Changing a minibinder against a VapC family toxin

The binder covers a patch of helices and adjoining loops, with both hydrophobic and charged side chains, on a type II toxin-antitoxin system VapC family toxin from an Omnitrophica bacterium. Every structure and effect described here comes from computer prediction, and none has been measured.

Target sequence: MGIFEMNGYLLDTHIRIWYLYGSDRITEQTKTIMESTSSDCWISPISVREIGVLTMKGKITLESDLRDWVERTLSILPLRIAPLNLEISIRSCEIDLATGDPADHIILATAEVLDLHLITADQALLEQKYVKALF

Starting binder, 91 residues: SIKELKKSVKIVEKIFDILKGYNNDIASFILLILVRIVRELIKIVEEEIKKADEEDKKKLEKIYKRLRKLLQGMIVKFLEVNKLHLSDFDN

The binder meets this surface with its second and third helices and the tail loop that follows them. Each step changes the running best and is compared with it. Changed positions are always the binder's, and the residues they touch are the target's.

1. Q: What follows from K to E at position 7, L to V at 79, L to F at 84 and L to M at 86? A: K7 has no lasting contact, and L79 touches target L20 and Y21. In the tail, L84 rests on W69 and R72, and L86 on Y21, I60, L62 and W69. The variant comes out ahead in the prediction and becomes the running best. V79 keeps the same partners, F84 adds S64 and T73, and M86 trades L62 for I17. The broader aromatic ring may cover its patch better, though no change is tested alone.

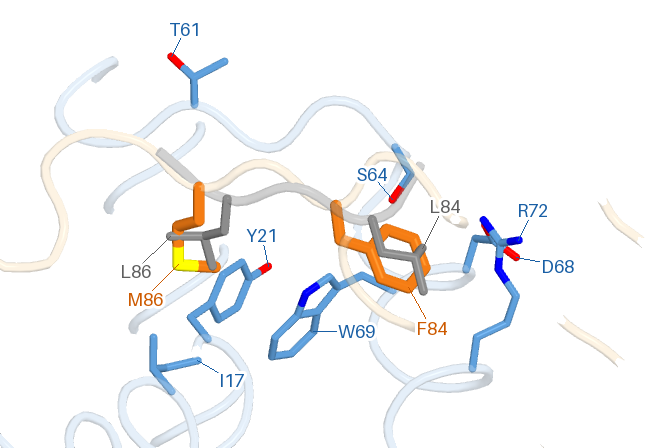
L to F at 84 and L to M at 86 near target I17, Y21, W69 and R72, with old side chains gray, new ones orange and target residues blue. The close-ups each come from a single predicted structure, whose polar contacts are dashed; a bond that most other predictions lack is treated as absent in the text.

2. Q: How do Q to M at position 72 and F to L at 78 fare? A: In the third helix, Q72 hydrogen-bonds to the backbone of target Y19, and F78 lies against R72 and I76. Predicted affinity is far lower, and no reliable complex emerges. Methionine cannot donate that hydrogen bond and leucine offers less surface, so either could be responsible.

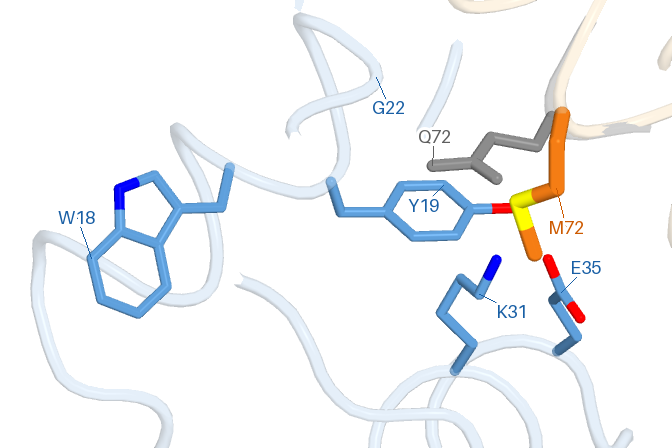
Q to M at 72, overlaid on the earlier pose, near target Y19, K31 and E35.

3. Q: What about L to E at position 71, F to L at 84, F to W at 89 and D to E at 90? A: L71 touches target E35, F84 covers the W69 patch, F89 sits among H14, I17, W18, L54 and I60, and D90 hydrogen-bonds to W18 and R25. The variant falls far behind in the prediction. W89 gains a hydrogen bond to H14, but E71 puts negative charge beside E35, L84 gives up S64 and T73, and E90 has no steady partner. Repulsion and lost contacts probably outweigh anything the larger ring adds.

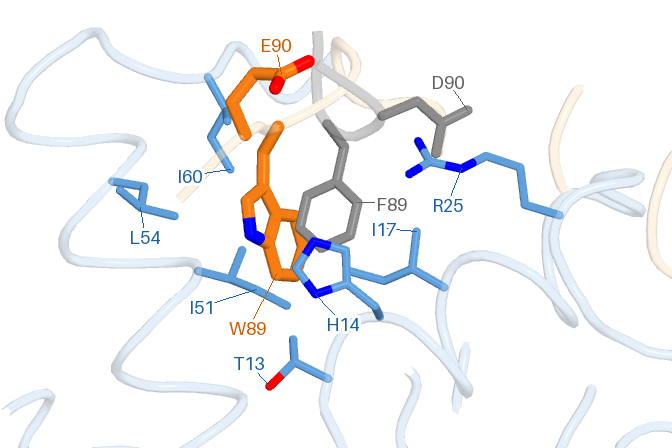
F to W at 89 and D to E at 90 near target H14, I17, R25 and I60.

4. Q: What is the effect of R to I at position 68 with K to L at 83? A: R68, in the third helix, forms salt bridges with target E28 and E35 and a hydrogen bond with T32, while K83 only grazes E63. The pair is predicted to be strongly deleterious, leaving the binder's placement uncertain. Isoleucine cannot pair with an acidic patch, which makes position 68 the likelier cause.

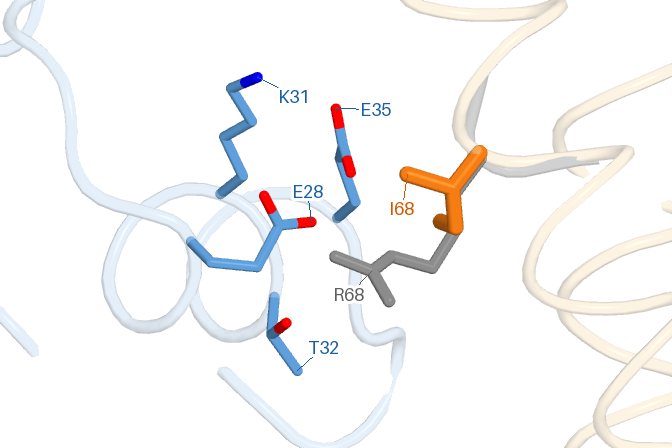
R to I at 68 near target E28, K31, T32 and E35.

5. Q: How does the design respond to E to D at position 46, R to Y at 68, F to M at 78 and K to H at 83? A: E46, in the second helix, hydrogen-bonds to target S36 and T37. R68 bridges E28 and E35, F78 meets R72 and I76, and K83 skims E63. This variant is predicted to bind far more weakly, with no dependable model of the complex. Tyrosine lacks arginine's charge, and the shorter aspartate may not reach its partners.

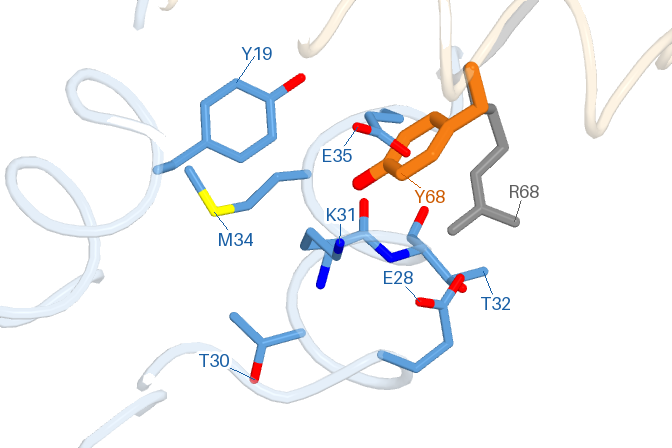
R to Y at 68, overlaid on the earlier pose, near target E28, T32 and E35.

6. Q: What comes of Y to H at position 64 and V to L at 76? A: Both lie in the third helix, where Y64 brushes target S36 and V76 rests on Y21. The result is much lower predicted affinity. H64 has no steady contact and L76 still meets Y21, but binder Q72 loses its bond to the Y19 backbone and binder V79 leaves L20. The larger leucine may nudge the helix out of place.

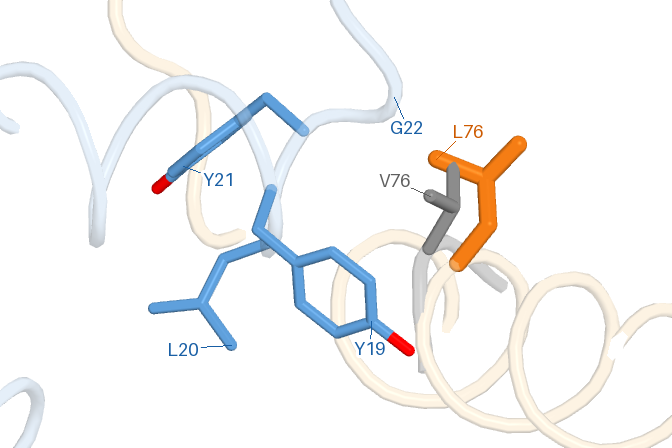
V to L at 76 near target Y19, L20, Y21 and G22.

7. Q: What happens with R to E at position 39, R to Q at 68, L to Y at 71 and K to A at 83? A: R39 lightly touches target T37 and L77, R68 pairs with E28 and E35, L71 leans on E35, and K83 grazes E63. The design comes out far behind in the prediction, without a trustworthy pose. Glutamine can hydrogen-bond but cannot form salt bridges, a plausible loss among several changes.

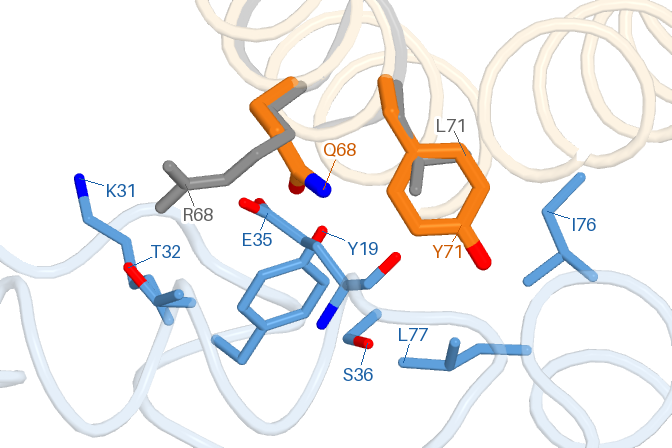
R to Q at 68 and L to Y at 71, overlaid on the earlier pose, near target T32, E35 and I76.

8. Q: How do L to S at position 71 and V to M at 76 compare? A: L71 contacts target E35, and V76 contacts Y21. The variant is predicted to bind more weakly. S71 loses touch with the target, M76 extends to G22 as well as Y21, and binder I75 parts from Y19. Serine may be too short for its site, or methionine too long.

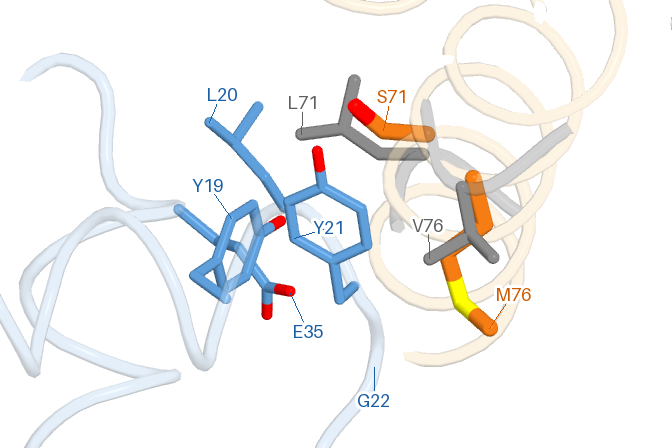
V to M at 76 and L to S at 71 near target Y21, G22 and E35.

9. Q: And V to M at position 76 with D to N at 90? A: V76 sits on target Y21, and D90 hydrogen-bonds to W18 and R25. Predicted affinity is far lower. M76 now meets only G22, while N90 loses the hydrogen bonds and just brushes R25. A neutral amide probably suits that arginine less well than an acid, though the methionine may contribute too.

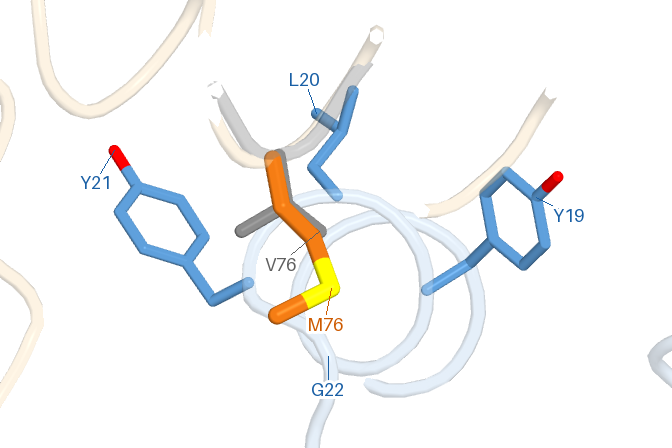
V to M at 76 near target Y19, L20, Y21 and G22.

10. Q: What results from R to I at position 36, K to E at 43, I to M at 75 and F to L at 89? A: R36 skims target S75, K43 touches T37, I75 lies among Y19, L20, I76 and L77, and F89 occupies the pocket by H14, I17 and I60. The set is predicted to be strongly deleterious. I36 has no steady contact, and E43 and M75 keep the old partners. L89 reaches only I17 and Y21, suggesting that leucine leaves the pocket underfilled.

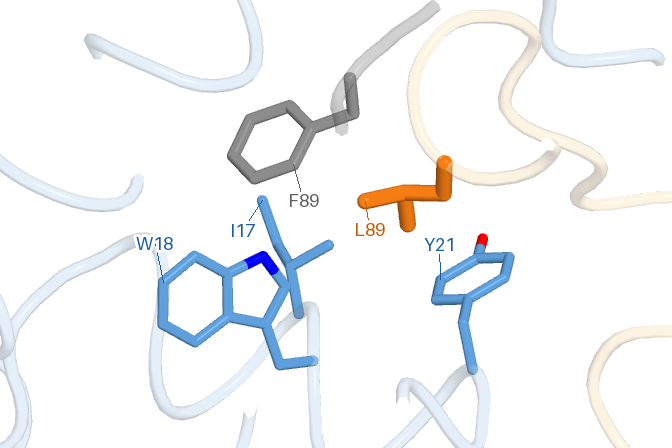
F to L at 89, with the old binder overlaid on the new pose, near target I17, W18 and Y21.

11. Q: What do L to F at position 32 and I to L at 75 do? A: L32, in the second helix, rests against target S75 and I76, and I75 touches Y19, L20, I76 and L77. This pair comes out behind in the prediction. F32 keeps the same partners, L75 loses L20, and binder L71 leaves E35. Side-chain shape may matter here, but these small shifts do not settle the cause.

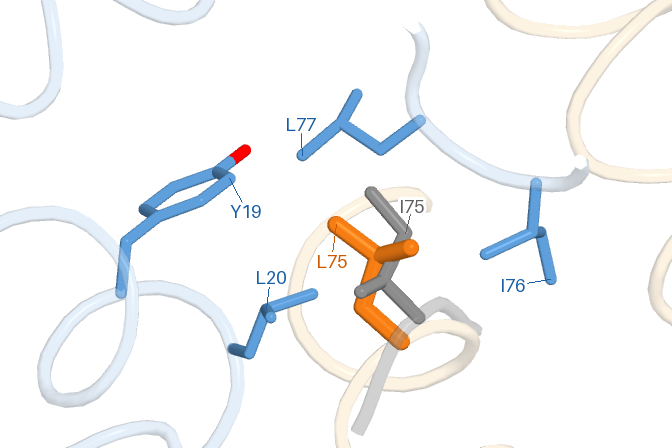
I to L at 75 near target Y19, L20, I76 and L77.

12. Q: What about K to G at position 83 and D to G at 88? A: Both are in the tail, with K83 grazing target E63 and D88 grazing K59 and I60. The variant is predicted to bind more tightly and becomes the running best. The glycines remain peripheral, but binder F84 gains target D68 and binder M86 gains L62. Glycine permits backbone angles that other residues disfavor, which may let the tail settle closer.

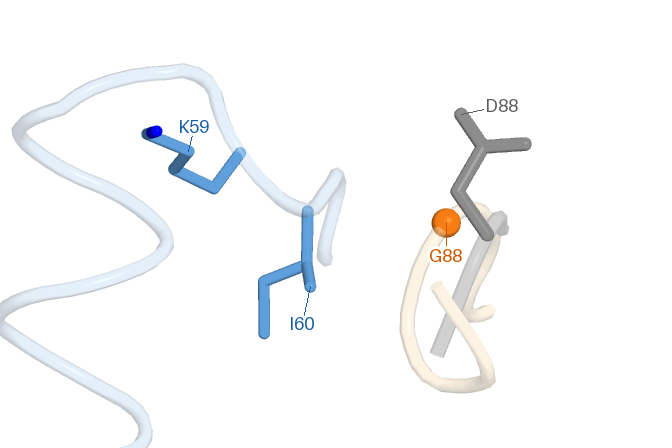
D to G at 88 near target K59 and I60.

13. Q: How do I to K at position 75 and F to S at 84 fare? A: I75 meets target L20, I76 and L77, and F84 spans S64, D68, W69, R72 and T73. Predicted affinity is far lower, and the binder cannot be placed reliably. Putting a charge among hydrophobic residues and removing a broad ring could each be costly.

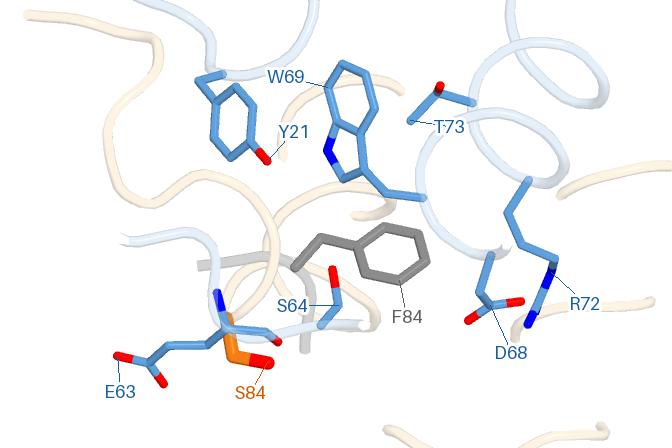
F to S at 84, overlaid on the earlier pose, near target S64, D68, W69, R72 and T73.

14. Q: What follows from V to N at position 79 and F to I at 84? A: V79 touches target L20 and Y21, while F84 covers the W69 patch and hydrogen-bonds to Y21 through its backbone. The prediction puts this variant far behind. N79 exchanges its nonpolar contacts for a hydrogen bond to the L20 backbone, and I84 retains only W69. The new bond seems too little to offset the lost packing.

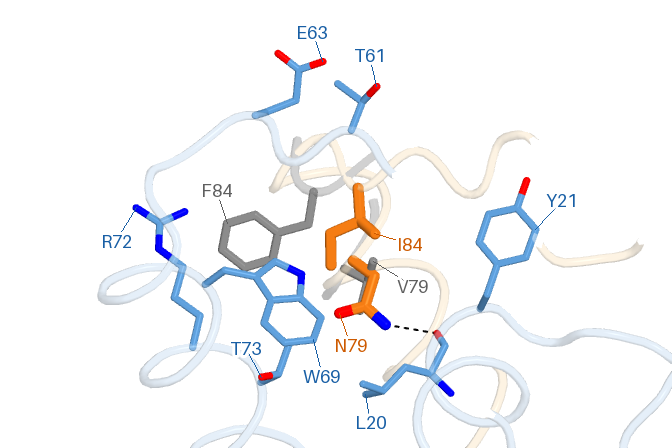
F to I at 84 and V to N at 79 near target L20, Y21, W69 and R72.

15. Q: What is the effect of V to I at position 35, R to K at 39, K to E at 43 and R to H at 68? A: V35 touches target I76, R39 hydrogen-bonds to that residue's backbone, K43 meets T37, and R68 bridges E28 and E35. The design is predicted to bind much more weakly. I35, K39 and E43 preserve those contacts. H68 hydrogen-bonds to E35 but forms no salt bridge, again suggesting a need for a long, positive side chain.

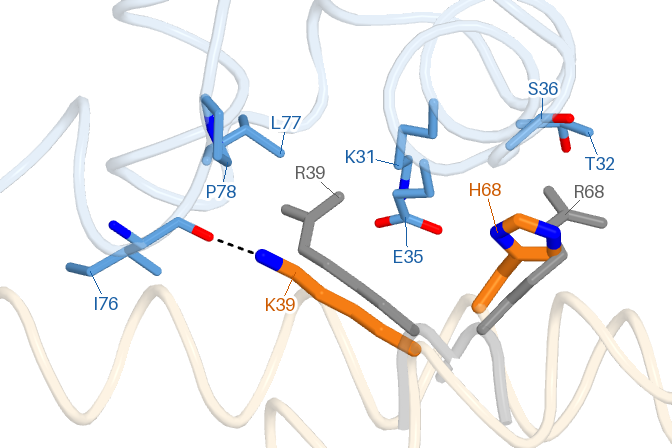
R to H at 68 and R to K at 39 near target T32, E35 and I76.

16. Q: What comes of D to E at position 25 and Q to H at 72? A: D25, in the second helix, has no steady partner, and Q72 hydrogen-bonds to the backbone of target Y19. The pair is predicted to be beneficial and is carried forward. E25 forms a salt bridge with target R72, and H72 preserves the bond to Y19. Glutamate's extra reach is a plausible reason, though its share is not isolated.

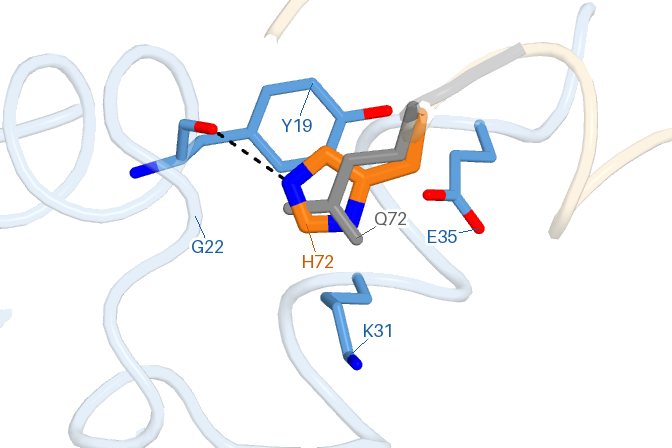
Q to H at 72 near target Y19, G22, K31 and E35.

The best design overall combines steps 1, 12 and 16. It comes out far ahead of the start in the prediction, with a confidently modelled interface.

Final binder: SIKELKESVKIVEKIFDILKGYNNEIASFILLILVRIVRELIKIVEEEIKKADEEDKKKLEKIYKRLRKLLHGMIVKFVEVNGFHMSGFDN

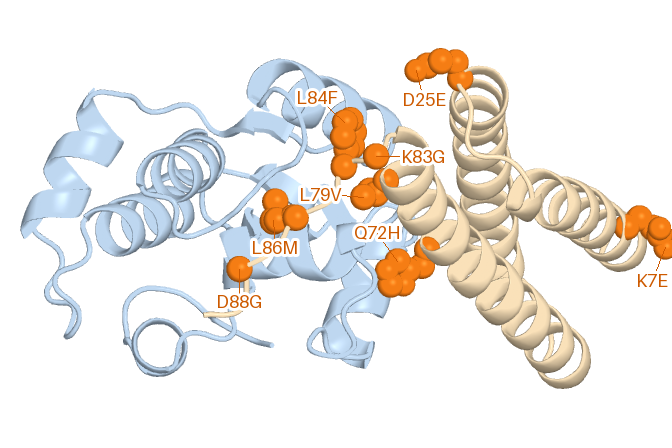
The final complex, with the target pale blue, the binder pale orange and side chains that differ from the start as orange spheres.

What does this target want from a binder? Changes always came in groups, so preferences at single positions are inferences. In the tail, the predictions favor phenylalanine at 84 over target W69 and R72, methionine at 86 by Y21 and I60, and phenylalanine at 89 in the pocket by H14 and I17, with glycines at 83 and 88. In the helices they favor hydrophobic residues of matching size: L32, V35 and F78 against target I76, L71 by target E35, and I75, V76 and V79 along target Y19 to Y21.

The favored polar contacts are binder R68 with target E28 and E35, binder E25 with target R72, binder E46 with target S36 and T37, and binder D90 with target W18 and R25, plus a hydrogen-bond donor at 72 for the target Y19 backbone. The predictions argue against replacing R68 or D90, enlarging position 76, shrinking the rings at 84 and 89, placing an acid at 71, and making 75 or 79 polar.